Engineer: How does a small protein grip a surface that mixes exposed backbone, greasy side chains and charged loops? The target is a nucleotidyltransferase domain-containing protein from the Terrabacteria group, and the binder is an 81-residue minibinder.

Target: MRHPSPEEARTGPAPDSPAQCAVRALQRTFGQRLWAVVLYGSRARGDSHDESDWDLLVLVEDLPAGTLSRHIEIKRALPPSCRALVSILAKTPAELDTGLPSFMLDVALDGIILYDPSGYAAERLESLRRVIHRAGLRRERTEAGDLWSWDRDRGPIWHLDLEHR

Starting binder: MKIVEIDSRTGLPLNGGEEYAVEGVVTRFLQDAKKKIFTLWIRTPEGEEKERELKIKAKSVNFRFDEDGNLIFELEVEDEQ

In silico complex, binder last:
């Protein structure tokens, strides 16, 4: 497998970055269970500081359902040299099939795919970009987080049902 | 758009999957993951002069579309126990 051309390599994380360190460790530990690794957040946008975490979405087959058990399994796979520098959000492909976490809107706009041998992540992110485009959603960054709004004066008419029974 | 609260321990809908309704058009939304607050801004037909703000304490927010094409926000509500 060949690395990207020198020109293309300059647009992604360096080979010695914490993100690439994490990718290599995850590949060694999970093998075929590892479906994808996607860099997002400030490092992917290019507006990070030196202290910024490397935010990684990691898609792994057959993860434990419990959040703590899942976190432990993923962190054990990482060497100490990059473990503290990355922030891992781990999901299974099946979980993405039943619903998309809200942060996936940000990943669709900013994400840099680091590992995706089947093309699953690329297809999912492009599908979500189409949804963002059709809905007319746009994003503004704020200190509290990303503010999402509809681009048009008359966004879709939606009913937000709060009734209890 | 609908909101369904989800029990974070079980992954199942709270309140038997009953949905919440607020009449109006959602114009903006924001997730503050650190404070675990999901904010919606809603413009009602009667209240066109300003938007109502609805804040919901939630660990996470997921998106899905139902069979009719409605966007559903699924919230994991933070329980104290």

Analyst: All structures and binding effects here are computed, not measured.

Engineer: What does Val26Phe/Leu71Glu do to the binder?

Analyst: Both sit in strands, Val26 against target Trp150 and Leu71 without a steady partner. Predicted affinity is about unchanged, so the start remains the working design. The binder shifts, with Phe26 still on Trp150 and Glu71 grazing target Trp158.

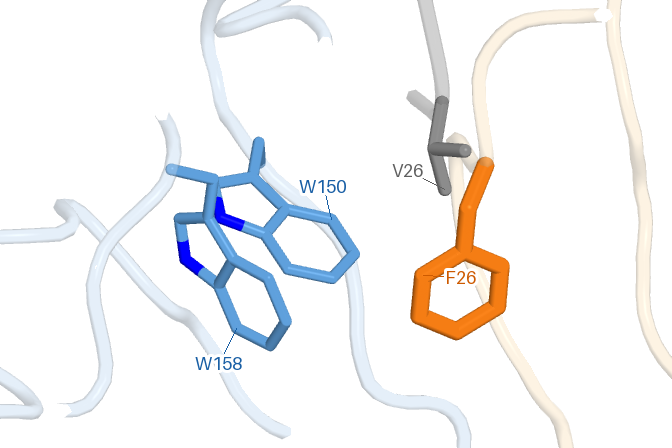
Val26Phe beside target Trp150 and Trp158, with the old side chain gray, the new orange and target residues blue. Each close-up shows one of several predicted models, with close polar atoms joined by dashes; only those that persist from model to model count as bonds in the text.

Engineer: And Arg64Glu, in strand 5?

Analyst: Arg64 only brushes target Thr98 and Gly99. Predicted affinity falls, and the mutant has no reliable placement. Such faint contacts don't explain the loss.

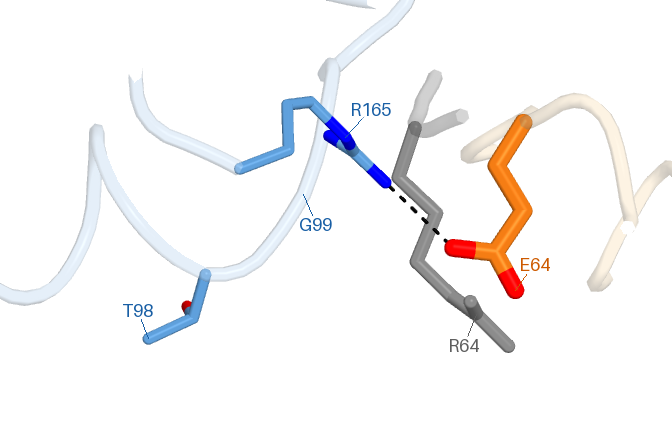
Arg64Glu with target Thr98, Gly99 and Arg165.

Engineer: What about Val61Ser in that strand?

Analyst: Val61 rests on target Ser102 and hydrogen-bonds to it through the backbone. The mutant comes out behind in the prediction, its position uncertain. Valine's preference for strands may support that pairing.

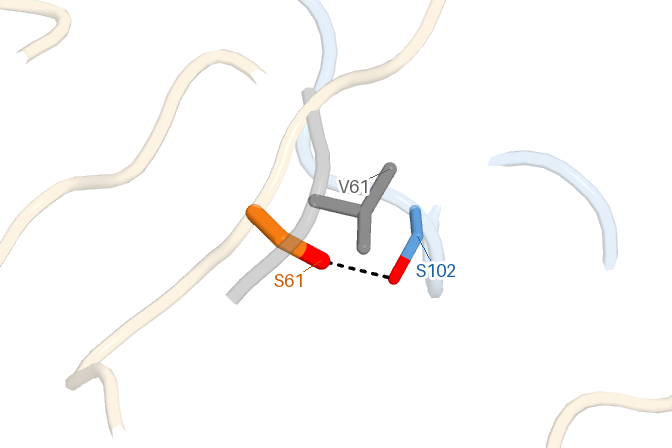
Val61Ser with target Ser102.

Engineer: Loop residue Gly24 grazes target Trp158. How does Gly24Leu fare?

Analyst: Predicted affinity holds level, and the replacement is dropped. Leu24 gains a backbone hydrogen bond to Trp158 and meets target Leu160, but added contacts need not bring a net gain.

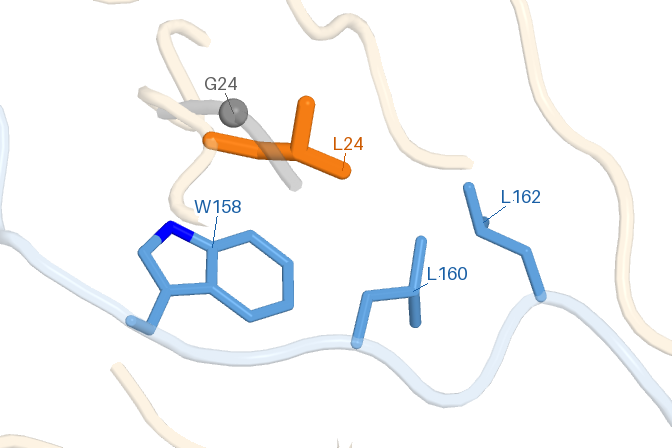
Gly24Leu with target Trp158, Leu160 and Leu162.

Engineer: And Arg28His, in strand 2?

Analyst: Arg28 lies across target Leu147 and Ser149. Predicted affinity falls, with no dependable binding arrangement. Histidine may lack the reach to cover that target strand.

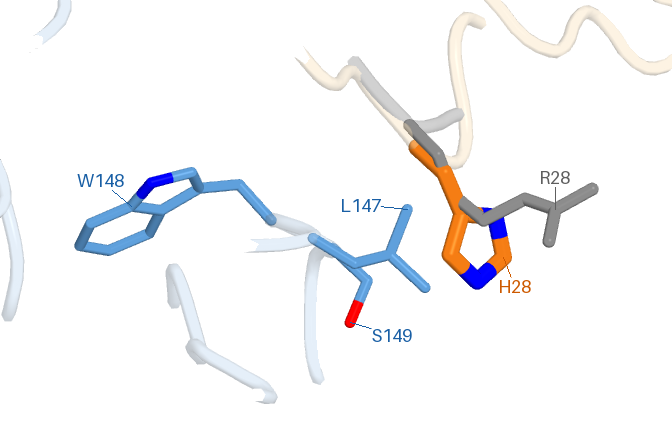
Arg28His with target Leu147, Trp148 and Ser149.

Engineer: Next door, Phe29Lys?

Analyst: Phe29 nestles among target Leu105, Trp148 and Trp150, pairing backbones with Trp148. The mutant comes out behind in the prediction and cannot be placed confidently. This hydrophobic patch probably resists burying a charge.

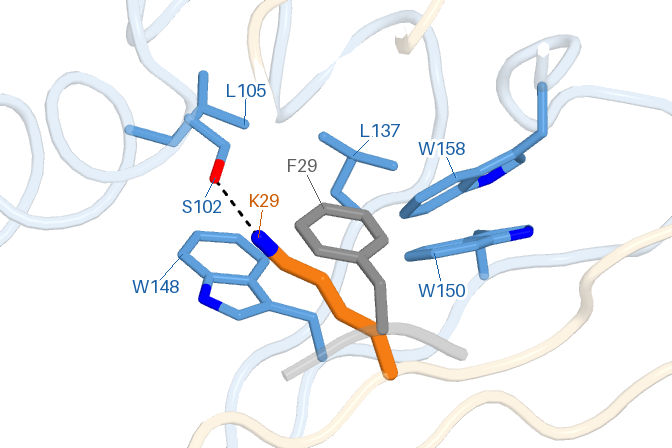
Phe29Lys with target Leu105, Trp148 and Trp150.

Engineer: What happens with Leu30Met/Gln31Tyr?

Analyst: In strand 2, Leu30 contacts target Ala144, Asp146 and Leu147, while Gln31 hydrogen-bonds to target Ser102. Predicted affinity rises sharply, making this the working design. The binder shifts: Met30 meets target Thr142, Ala144 and Leu147, and Tyr31 skims target Ser102, Ala144 and Asp146. Flexible methionine may fit better, but neither replacement can be credited alone.

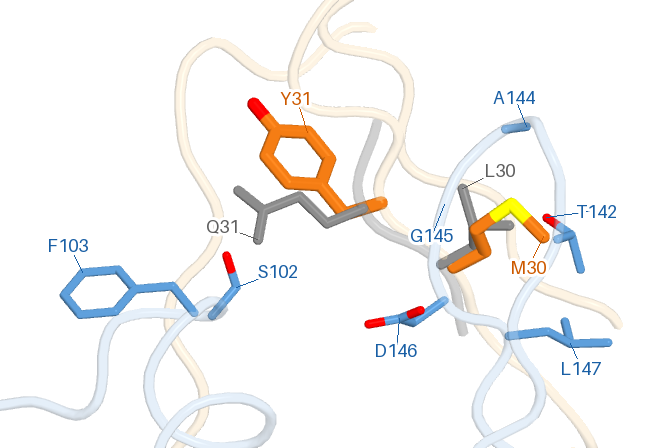
Leu30Met/Gln31Tyr with target Ser102, Thr142, Ala144, Asp146 and Leu147.

Engineer: On that background, Glu23Lys?

Analyst: Glu23, in a loop, leans on target Ile157. The mutant comes out ahead in the prediction and is carried forward. Lys23 lies against target Leu162, and binder Phe65 picks up target Leu100 and Leu137. No new salt bridge appears, so improved packing may be the reason.

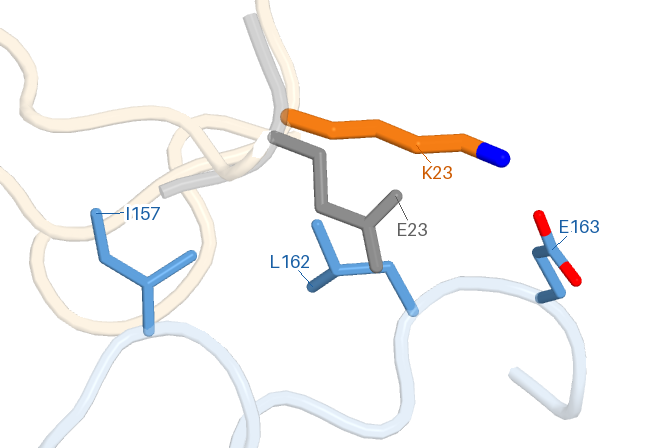
Glu23Lys with target Ile157, Leu162 and Glu163.

Engineer: How about Val25Arg/Asn62Asp, in strands 2 and 5?

Analyst: Val25 touches target Arg154 and Leu160; Asn62 touches target Leu100 and Pro101. Predicted affinity hardly moves, and the working design stays. Asp62 keeps the same partners. Arg25 hydrogen-bonds to the backbone of Arg154, a benefit their like charges may cancel.

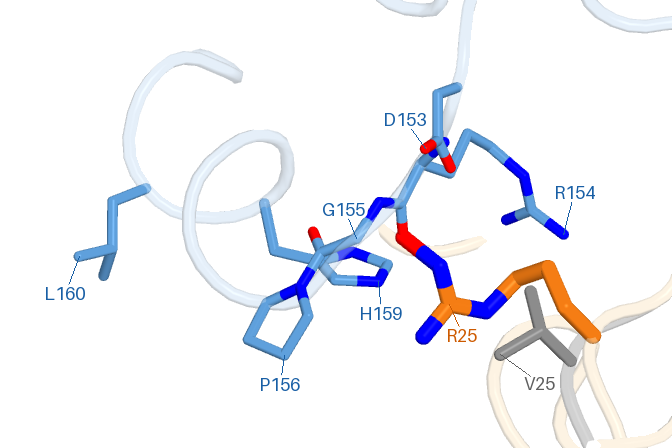
Val25Arg with target Asp153, Arg154 and Leu160.

Engineer: And Val26Ile?

Analyst: Val26 sits on target Trp150, and its backbone hydrogen-bonds to target Arg154. The prediction is roughly a tie, so valine stays. Ile26 loses the tryptophan contact but keeps the hydrogen bond, which presumably depends little on the side chain.

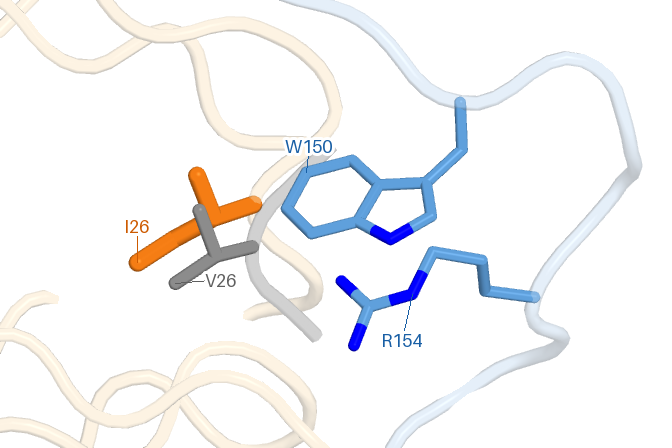
Val26Ile with target Trp150 and Arg154.

Engineer: What does Phe63Leu do in strand 5?

Analyst: Phe63 pairs backbones with target Leu100 and presses against target Leu100, Ser102 and Leu105. Predicted affinity falls. Leu63 retains those partners but may fill the space less fully. Elsewhere, bonds to target Asp153 and Arg154 are lost.

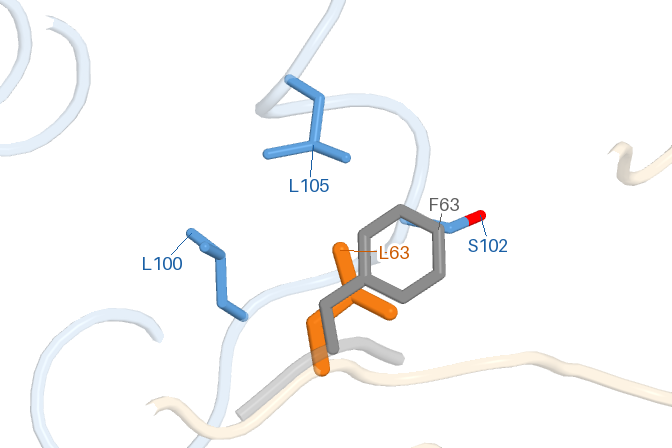
Phe63Leu with target Leu100, Ser102 and Leu105.

Engineer: And Leu12Met/Arg43Ser?

Analyst: Loop residue Leu12 has no lasting target contact, while Arg43 in strand 3 forms a salt bridge with target Asp153. This pair comes out behind in the prediction. Neither new residue engages the target steadily. The lost bridge is the likely cause, though it isn't isolated.

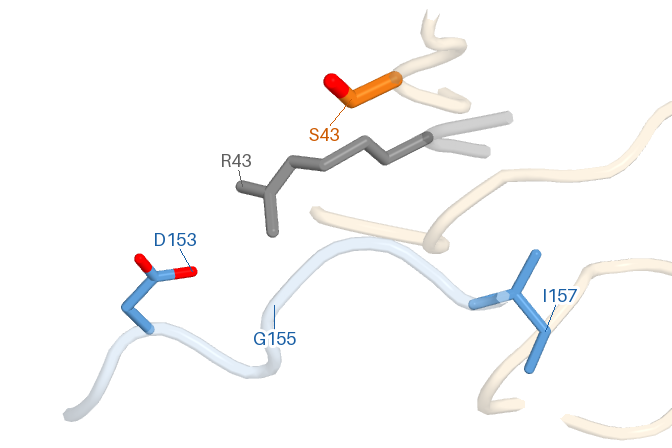
Arg43Ser with target Asp153, Gly155 and Ile157.

Engineer: What of Phe63Val/Phe65Ile?

Analyst: Phe63 covers target Leu100, Ser102 and Leu105, and its strand neighbour Phe65 covers target Leu100, Val131 and Leu137. Predicted affinity falls. The backbone pairing survives, but Val63 packs only against Ser102 and Ile65 only against Val131. The smaller side chains probably leave hydrophobic surface uncovered.

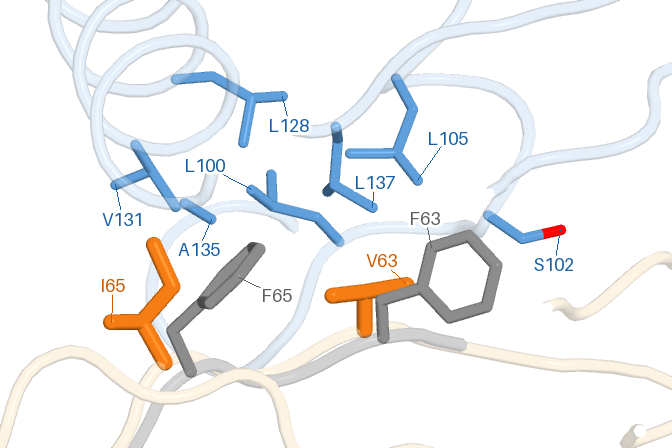
Phe63Val/Phe65Ile with target Leu100, Ser102, Leu105, Val131 and Leu137.

Engineer: How does Phe29Ile compare?

Analyst: In the working design, Phe29 contacts target Leu105, Leu137, Trp148 and Trp150. The mutant comes out far behind in the prediction, without a trustworthy placement. Hydrophobicity alone seems insufficient; the tryptophans likely suit a broad, flat ring.

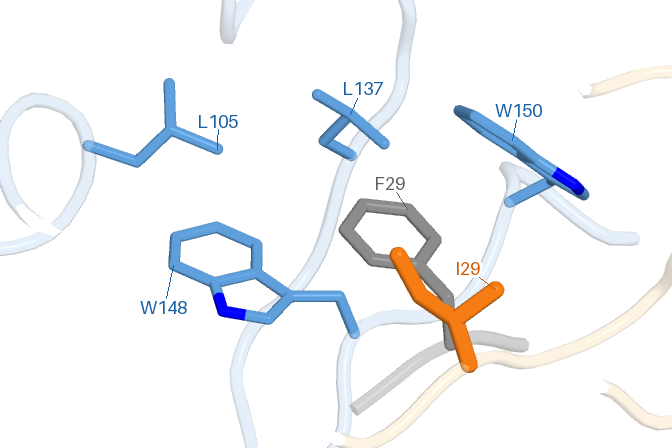
Phe29Ile with target Leu105, Leu137, Trp148 and Trp150.

Engineer: And Phe29Arg/Pro45Ala?

Analyst: Phe29 occupies that same patch, while loop residue Pro45 has no steady target partner. Predicted affinity falls steeply, and no convincing complex emerges. Charge in the hydrophobic patch is a plausible cause, though losing proline may contribute.

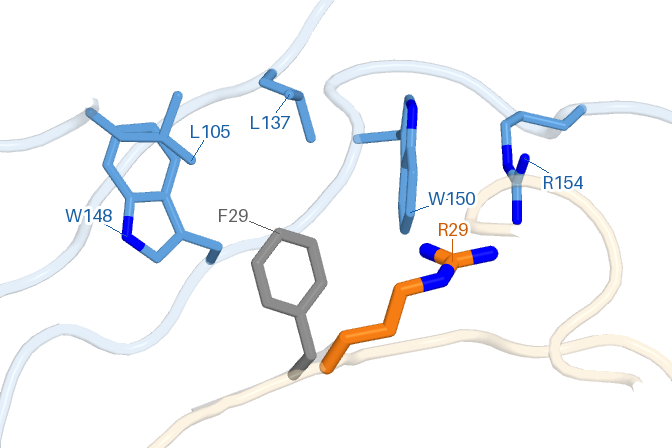
Phe29Arg laid onto the earlier design's pose, with target Leu105, Leu137, Trp148 and Trp150.

Engineer: What about Ser8Asp, in a loop?

Analyst: Ser8 touches target Trp150 and hydrogen-bonds to target Arg154 through both backbone and side chain. The mutant lands far behind in the prediction. The binder shifts, and Asp8 holds no steady contact, despite the prospect of pairing with arginine. A larger, charged group may not fit beside Trp150.

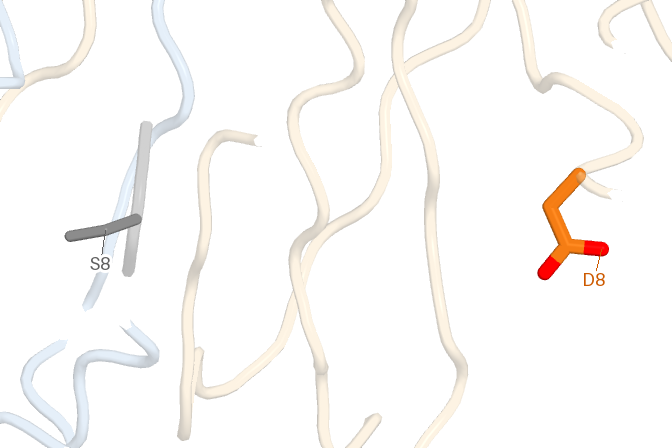
Ser8Asp with the old binder laid onto the new pose, and no target residue close enough to draw.

Engineer: And Gly69Leu, in strand 6?

Analyst: Gly69 makes no persistent target contact. Predicted affinity rises, and the replacement is kept. Leu69 reaches Arg134 and Ala135 on a target helix, probably extending the buried surface.

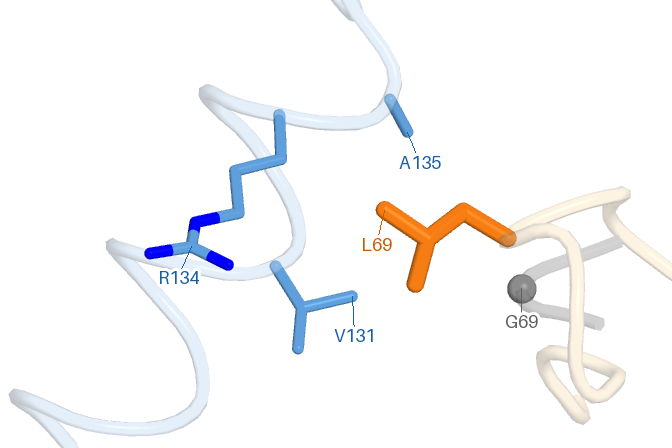
Gly69Leu with target Val131, Arg134 and Ala135.

Engineer: Which design is best overall?

Analyst: The one carrying Glu23Lys/Leu30Met/Gln31Tyr/Gly69Leu, far ahead of the start in the prediction: MKIVEIDSRTGLPLNGGEEYAVKGVVTRFMYDAKKKIFTLWIRTPEGEEKERELKIKAKSVNFRFDEDLNLIFELEVEDEQ

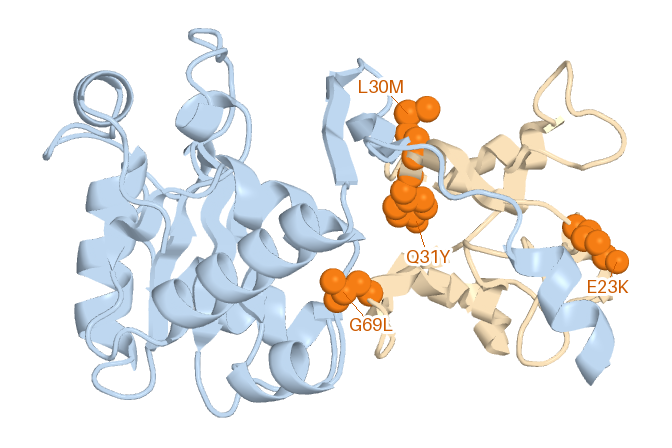
The final complex, target pale blue and binder pale orange, with side chains that differ from the start as orange spheres.

Engineer: So what does this target want from a binder?

Analyst: The predictions favor two binder strands pairing with target backbone: position 29 with target Trp148, and positions 61 and 63 with target Ser102 and Leu100. They favor phenylalanine at binder positions 29 and 63, and probably 65, over the hydrophobic surface, supported by Arg28 and Val61.

Around that core, they favor the binder's Met30 and Tyr31 taken together, Lys23 in the loop, Leu69 against the target helix, a small neutral Ser8 by target Arg154, and probably Arg43 opposite target Asp153. Binder position 26 appears to tolerate other hydrophobic side chains. They argue against shrinking the core aromatics, placing charge at 29, or putting acidic residues at 8 or 64.